# A nanobody against a Nitratireductor response regulator

Target, a Nitratireductor response regulator or one domain of it: MKQKLLDGLQIMLVEEEALIAMDMEQLCYDNGAARVVTFGTLSSAAAHAATASVDAAILDIRLQGQWATELGHTLAARQVPFIFATSYTDAEPIFTEFPGAIIVPKPYSDTELMQALVQATRTVRSRESS

Starting nanobody (VHH): QVQLVESGGGLVQAGGSLRLSCVVSGSSFSTRTIGWYRQAPGKQRELVAAISPSGYTAYVDSVKGRFTISKDNAKKTVYLQMNSLKPEDTADYFCNLFVGLGRGGGVWGQGTQVTVSS

This is the structural model for those sequences.
Amino acid sequence: MKQKLLDGLQIMLVEEEALIAMDMEQLCYDNGAARVVTFGTLSSAAAHAATASVDAAILDIRLQGQWATELGHTLAARQVPFIFATSYTDAEPIFTEFPGAIIVPKPYSDTELMQALVQATRTVRSRESS
Amino acid sequence: QVQLVESGGGLVQAGGSLRLSCVVSGSSFSTRTIGWYRQAPGKQRELVAAISPSGYTAYVDSVKGRFTISKDNAKKTVYLQMNSLKPEDTADYFCNLFVGLGRGGGVWGQGTQVTVSS
């Protein structure tokens, strides 16, 4: 029997393209997430990230022409693990802001995305312990 | 086992409206994204609209502003409100589980025919 990778977790998704966002949301629920909250803009995501309980997040690095840098810093400051899932595969300035961040290039497999998200949760726990 | 049953189709004049219903049986309704799809004769089935458990919605460009997807969790029902209908909307309409970028995941039902006359 399969172990549910995201069992009981609250997941935040930030993705501008609606069908991609829905695919990510469904994948999270298929892997046991208790709740998924999906945002297509940085402003709505930032409001949620500032106050809500979030166990893990999946971010694109740029939405509506703006970099997700401040959102990433908000999540990092609150010790919320996150990954980038993005079409940007070249070295971009945002990646230097988050040198340990896991980046999943589009197109990705279901397994690739979920394993990256789980690995991010392990990495944050390790840093907290040290 | 998930079953999806479509209804509400019919013959309508261009510019008219129809509301399609999709009744979902099975234990997973509250955690599944449901899509409406359509298939004109001789063409591949295509996604029209989808709605996620969180209420997030998506539409293909050809129907944006004219079609609205919604759901009633208590009735385990997903609706497609179709306004300003055009002859090119003529097709068999199906609902199904959304599995990655517009693919259906469950067993397809018989669908409900929408015919838009000019």

The site was a mostly helical surface, where target Ala18, Leu19, Ala21 and Met22 formed a hydrophobic patch beside the more polar Asp23, Glu25, Gln26, Tyr29 and Asp30. The binder's CDR1 loop met target Gln26, Tyr29 and Asp30, CDR2 covered the patch and Glu25, and CDR3 reached Leu19, Ile20 and Met22. Residues are numbered sequentially along each chain, not by an antibody scheme. All structures and binding effects here came from computation, not experiment.

## CDR2 and CDR1 along the target helix

With alanine in place of Pro53 in CDR2, predicted affinity was higher. Alanine kept proline's packing against target Tyr29 and added a backbone hydrogen bond to target Glu25, probably because it has the amide hydrogen that proline lacks. This variant became the best design so far.

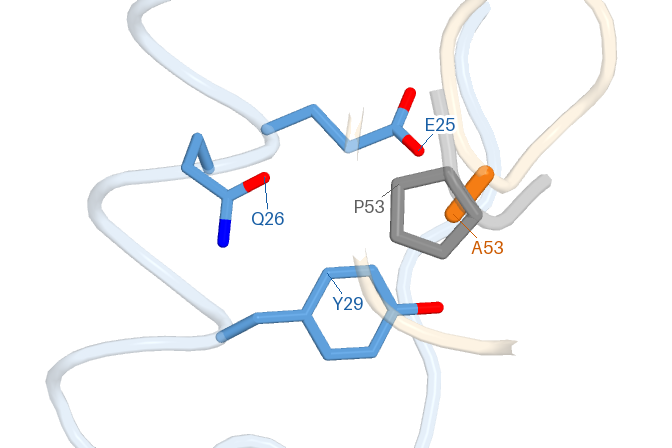
Alanine (orange) in place of binder Pro53 (gray), with target Glu25, Gln26 and Tyr29 (blue). These views use one predicted model apiece and draw its polar contacts as dashes; some don't hold up in repeat predictions, and the text doesn't count them.

Serine in place of Thr31, together with valine in place of Ala58, sent computed binding sharply down. Thr31 had contacted target Gln26 and Tyr29, while Ala58 had rested on target Met22. The variant could not be placed reliably, and neither mutation could be blamed alone.

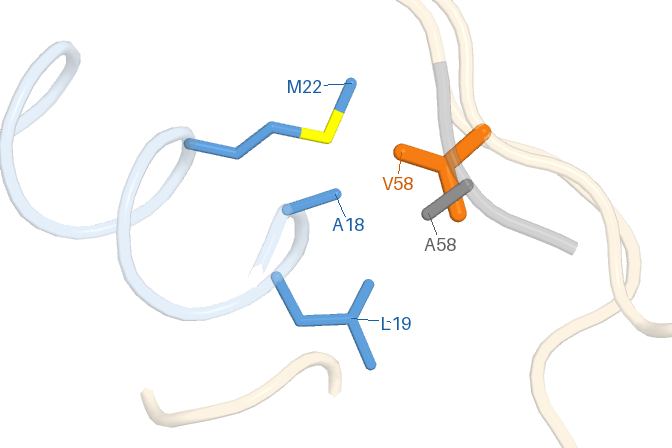
Valine in place of binder Ala58, with target Ala18, Leu19 and Met22.

With leucine in place of Arg32 and tryptophan in place of Ala50, the modelled interface deteriorated severely. No dependable complex emerged. Leucine could not preserve arginine's salt bridge to target Asp30, and tryptophan may have been too large where alanine had met target Met22.

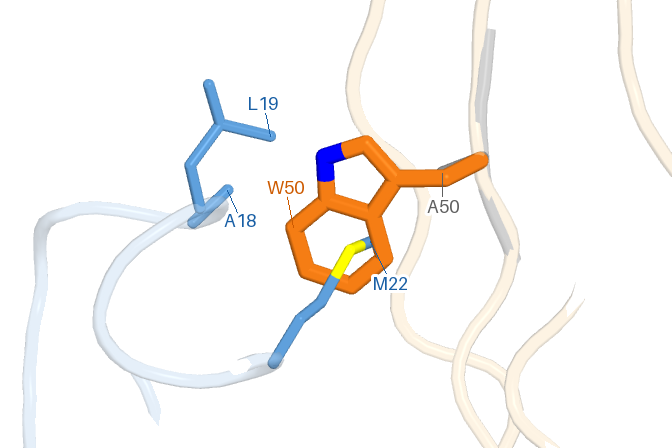
Tryptophan in place of binder Ala50, overlaid on the earlier pose with target Ala18, Leu19 and Met22.

Tyrosine in place of Ala53 gave far lower predicted affinity. Alanine had sat against target Glu25 and Tyr29, whereas this variant had no convincing binding mode. Since both proline and alanine had fitted, a bulky ring probably lacked room. Ala53 stayed.

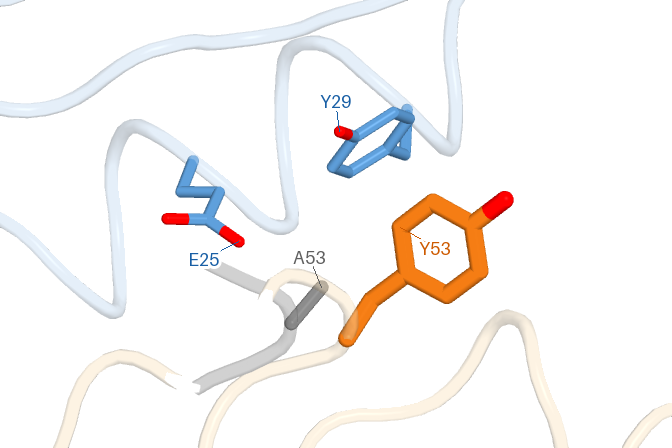
Tyrosine in place of binder Ala53, with target Glu25 and Tyr29.

With leucine in place of Tyr56 and tyrosine in place of Ala58, the modelled interface improved. Leu56 still covered target Ala18, Ala21 and Met22, though not Thr38, and Tyr58 reached target Leu19 as well as Met22. Moving the aromatic ring along CDR2 may have covered the hydrophobic patch better. Both mutations joined Ala53 in the best design so far.

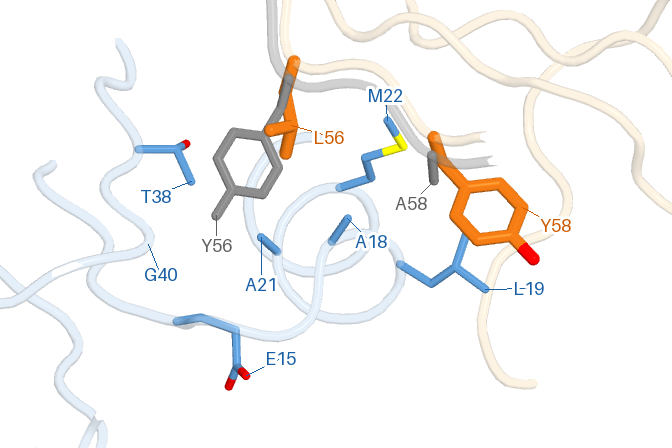
Leucine in place of binder Tyr56 and tyrosine in place of Ala58, with target Ala18, Leu19, Ala21 and Met22.

The next variant carried valine in place of both Thr31 and Ser54, and computed binding went far down. Val31 kept threonine's contacts. Val54 retained the backbone hydrogen bond to target Glu25, but replaced serine's side-chain bond with nonpolar packing, probably a poor trade beside a carboxylate. Binder Thr33 also lost a hydrogen bond to target Gln26, and Ala53 came off target Tyr29.

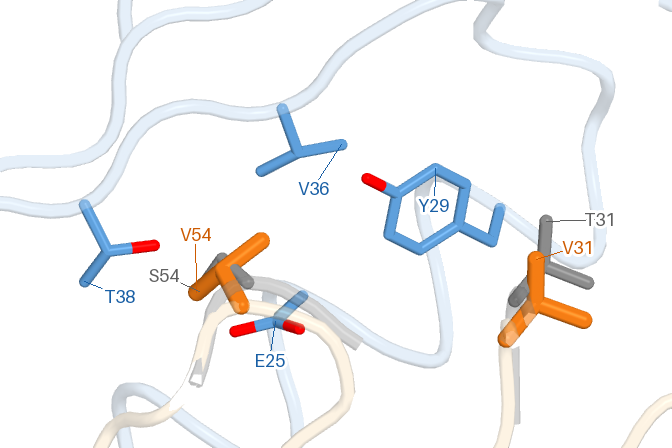
Valine in place of binder Thr31 and Ser54, with target Glu25 and Tyr29.

Isoleucine in place of Thr33, with tyrosine in place of Leu56, made predicted affinity much lower. The binder's position became uncertain. Thr33 had touched target Met22 and bonded to Gln26 through both backbone and side chain. Tyrosine had fitted at position 56 before, which cast suspicion on the larger, hydroxyl-free isoleucine, although that earlier fit was without Tyr58.

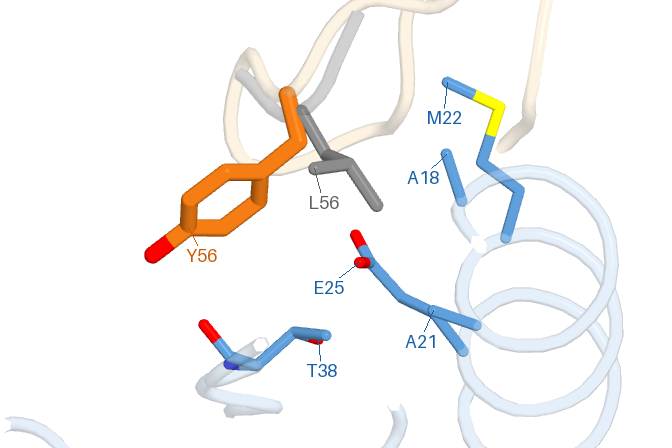
Tyrosine in place of binder Leu56, overlaid on the earlier pose with target Ala18, Ala21 and Met22.

With tryptophan in place of Ser52, computed binding dropped steeply. Serine had hydrogen-bonded to target Glu25, and the variant yielded no trustworthy arrangement. The lost hydroxyl, the added bulk or both could have been responsible.

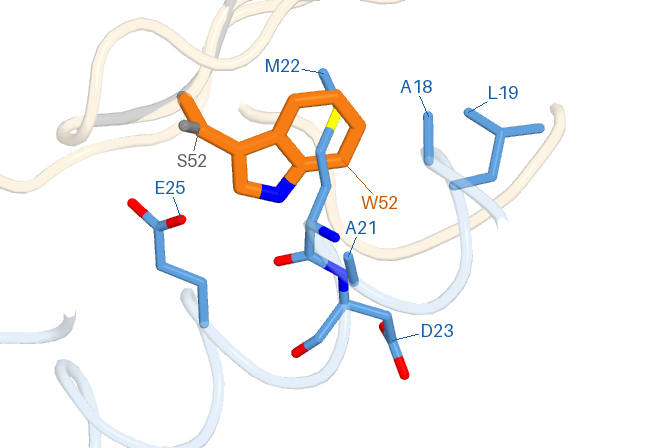
Tryptophan in place of binder Ser52, overlaid on the earlier pose with target Met22 and Glu25.

## The loops around target Asp23, Glu25 and Gln26

A variant with leucine in place of Thr33 and phenylalanine in place of Leu101 had far lower predicted affinity. In CDR3, Leu101 had lain against target Asp23 and made a backbone hydrogen bond to it, while Thr33 had held target Gln26. Without a reliable model, the two effects could not be separated.

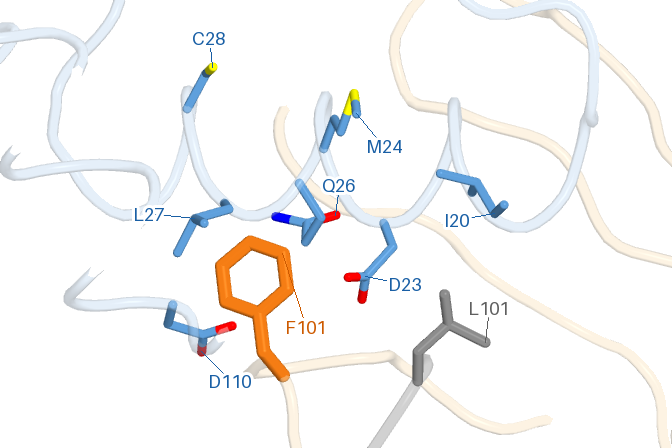
Phenylalanine in place of binder Leu101, overlaid on the earlier pose with target Ile20, Asp23 and Leu27.

Proline in place of Thr31 and histidine in place of Gly100 left computed binding about the same. Pro31 stayed against target Tyr29 but lost the backbone bond to Gln26, and His100, like glycine, only grazed target Asp23. Binder Thr33 also lost its side-chain bond to target Gln26, suggesting that neither bond was essential. The mutations were not carried forward.

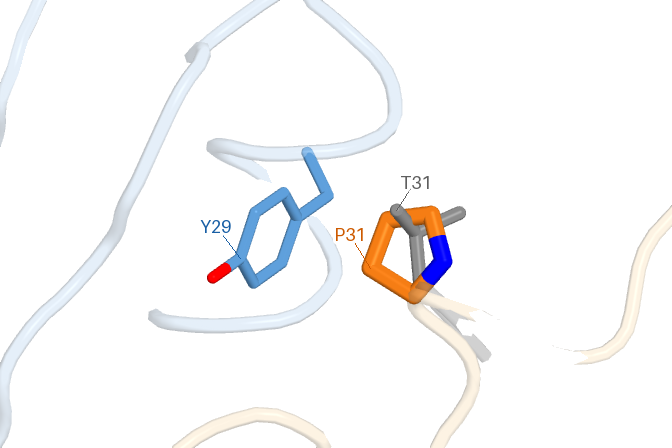
Proline in place of binder Thr31, with target Tyr29.

With leucine in place of Thr33 and alanine in place of Leu56, the modelled interface deteriorated greatly. No clear binding mode remained. Alanine probably covered less of target Ala18, Ala21 and Met22. All the variants with a larger hydrophobic residue at position 33 had fared badly, though each carried a second mutation.

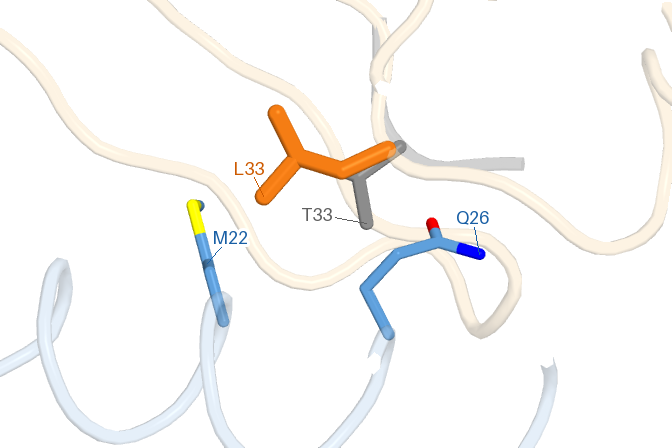
Leucine in place of binder Thr33, overlaid on the earlier pose with target Met22 and Gln26.

Leucine in place of Ser54, combined with tyrosine in place of Leu101, took computed binding far down. The new contacts could not be established. As with valine, position 54 lost the hydroxyl that had bonded to target Glu25, and the ring at 101 may also have disturbed CDR3 beside target Asp23.

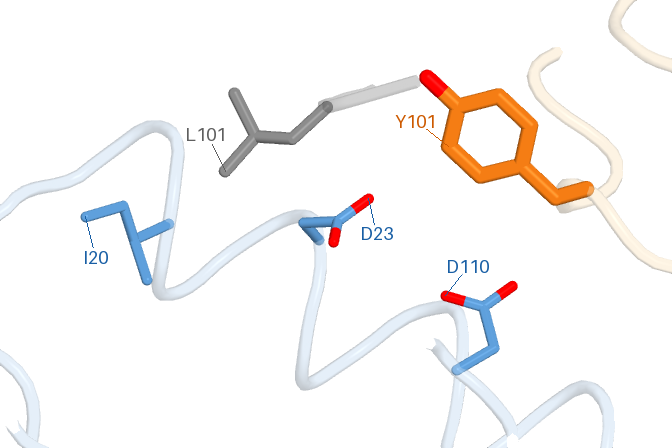
Tyrosine in place of binder Leu101, overlaid on the earlier pose with target Ile20, Asp23 and Asp110.

## CDR2 and CDR3 around target Met22

With valine in place of Ala50 and methionine in place of Leu56, predicted affinity was lower. Val50 still met target Met22, while Met56 exchanged target Ala18 for Thr38. Binder Ser52 gained contact with target Met22, and Leu101 lost its backbone bond to target Asp23. These mixed changes did not clearly explain the decline.

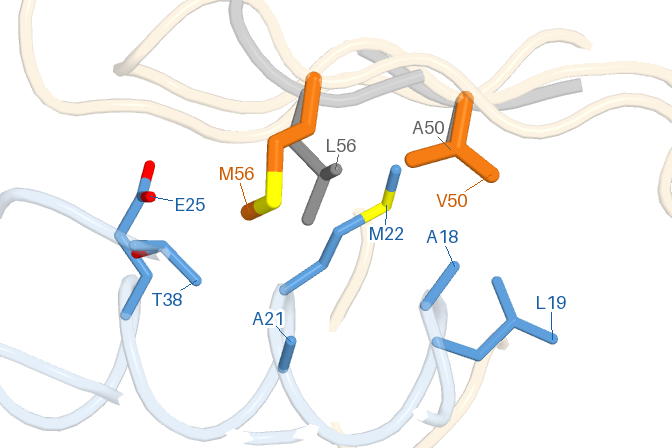
Valine in place of binder Ala50 and methionine in place of Leu56, with target Ala18, Met22 and Thr38.

Serine in place of Ala53 and alanine in place of Ser54 made the modelled interface deteriorate sharply. Both positions lost their hydrogen bonds to target Glu25. CDR1 loosened too, giving up backbone bonds to target Gln26 and packing against Tyr29. A hydroxyl moved one residue along apparently could not do the same job.

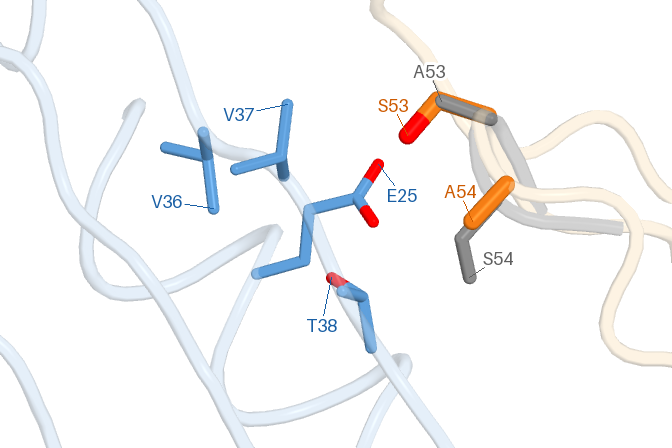
Serine in place of binder Ala53 and alanine in place of Ser54, with target Glu25 and Thr38 and the earlier binder overlaid on the new pose.

With tyrosine in place of Leu56 and tryptophan in place of Arg103, computed binding went down. Tyr56 added contacts with target Thr38 and Gly40, and Trp103 settled on target Leu19 and Met22. However, arginine's salt bridges to target Asp23 and Asp110 disappeared, as did hydrogen bonds from binder Thr33 and Leu101. The extra packing may not have repaid the lost charge pairing.

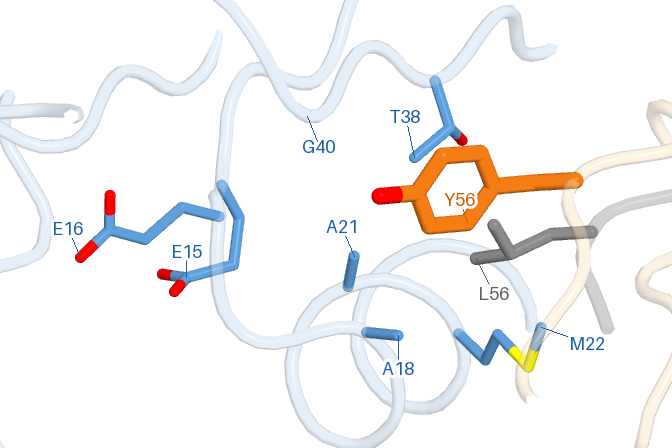
Tyrosine in place of binder Leu56, with target Ala18, Met22, Thr38 and Gly40.

Leucine in place of Ile51, together with glycine in place of Phe98, gave higher predicted affinity. Position 51 only brushed target Met22 either way. Phe98 had covered target Leu19, Met22 and Asp23, whereas glycine made no lasting contact. Binder Leu101 also left target Asp23, and Thr33 lost its side-chain bond to target Gln26. These losses did not explain the gain, though glycine might have let CDR3 adopt a more favorable shape. Both mutations entered the best design so far.

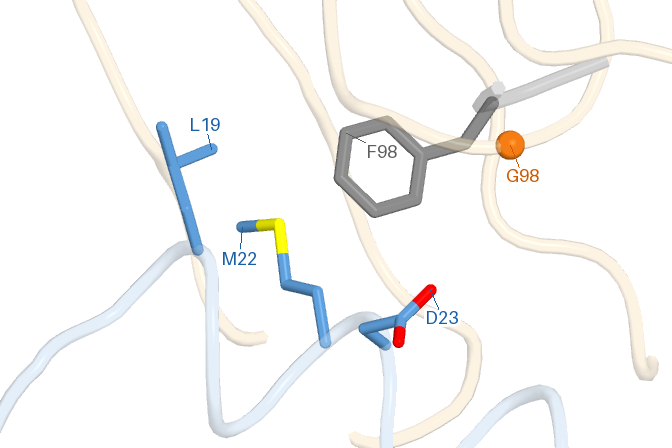
Glycine in place of binder Phe98, with target Leu19, Met22 and Asp23.

With valine in place of Leu51, predicted affinity was essentially unchanged. Both residues made only marginal contact with target Met22, which probably explained the tolerance. Binder Arg103 gained packing against target Gln26 and Leu27 without evident benefit, and Leu51 was retained.

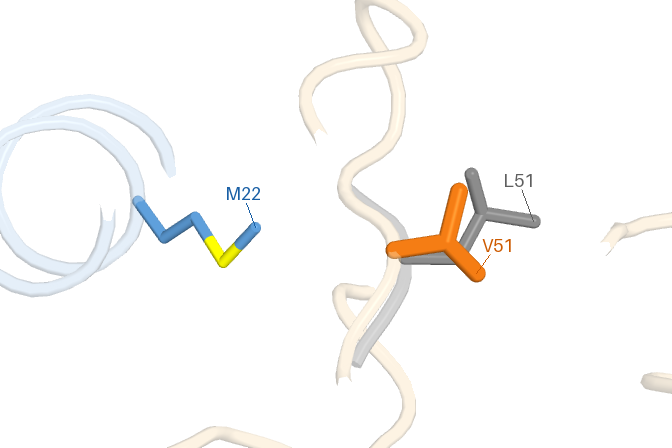
Valine in place of binder Leu51, with target Met22.

Glycine in place of Leu56 brought computed binding steeply down. Leucine had been lying across target Ala21, Met22 and Thr38, and without it the binder found no well-defined position. Glycine probably left that surface uncovered and may have made CDR2 too flexible.

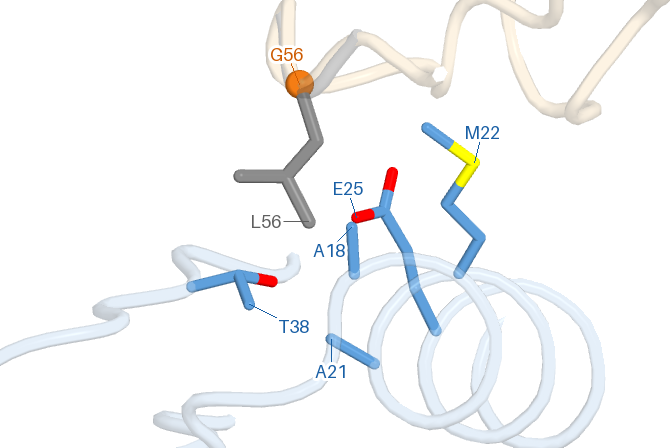
Glycine in place of binder Leu56, overlaid on the earlier pose with target Ala21, Met22 and Thr38.

## The interface as a whole

The best design overall carried alanine in place of Pro53, leucine in place of both Ile51 and Tyr56, tyrosine in place of Ala58 and glycine in place of Phe98. Its predicted affinity was far higher than the starting nanobody's, and its interface was modelled with moderate confidence.

Final nanobody: QVQLVESGGGLVQAGGSLRLSCVVSGSSFSTRTIGWYRQAPGKQRELVAALSASGLTYYVDSVKGRFTISKDNAKKTVYLQMNSLKPEDTADYFCNLGVGLGRGGGVWGQGTQVTVSS

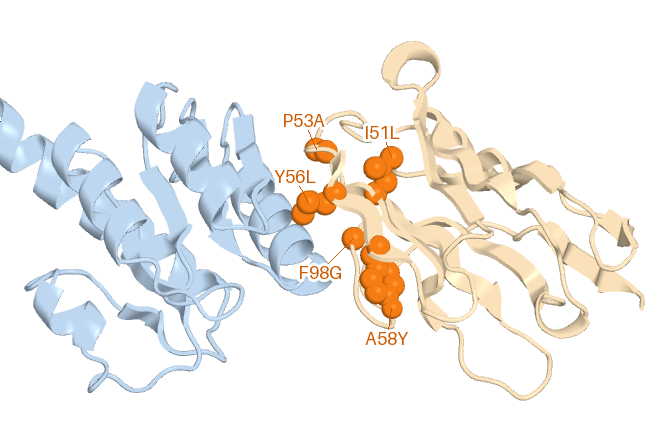
The final complex, with the target pale blue, the binder pale orange and side chains that differ from the start as orange spheres.

At target Glu25, the predictions favored small hydrogen-bond donors: serines at binder positions 52 and 54, with alanine between them offering its backbone amide. Around target Met22, they favored hydrophobic cover from Leu56 and Tyr58, which had succeeded as a pair, alongside a small Ala50. Binder Val99 also met target Met22 in the final model, and framework Leu47 lay against target Leu19.

Positive side chains appeared to suit the target's aspartates, with binder Arg32 paired to target Asp30 and binder Arg103 to target Asp23. Binder Thr33 held target Met22 and Gln26. The evidence for these three positions came only from double mutations. Position 51 tolerated different aliphatic residues, and position 98 needed no aromatic ring.

The predictions argued against bulky rings at binder positions 52 and 53 and against removing the side chain at 56. Less directly, they disfavored losing the hydroxyl at 54, enlarging 33 or 50, or trading either arginine for a hydrophobic residue.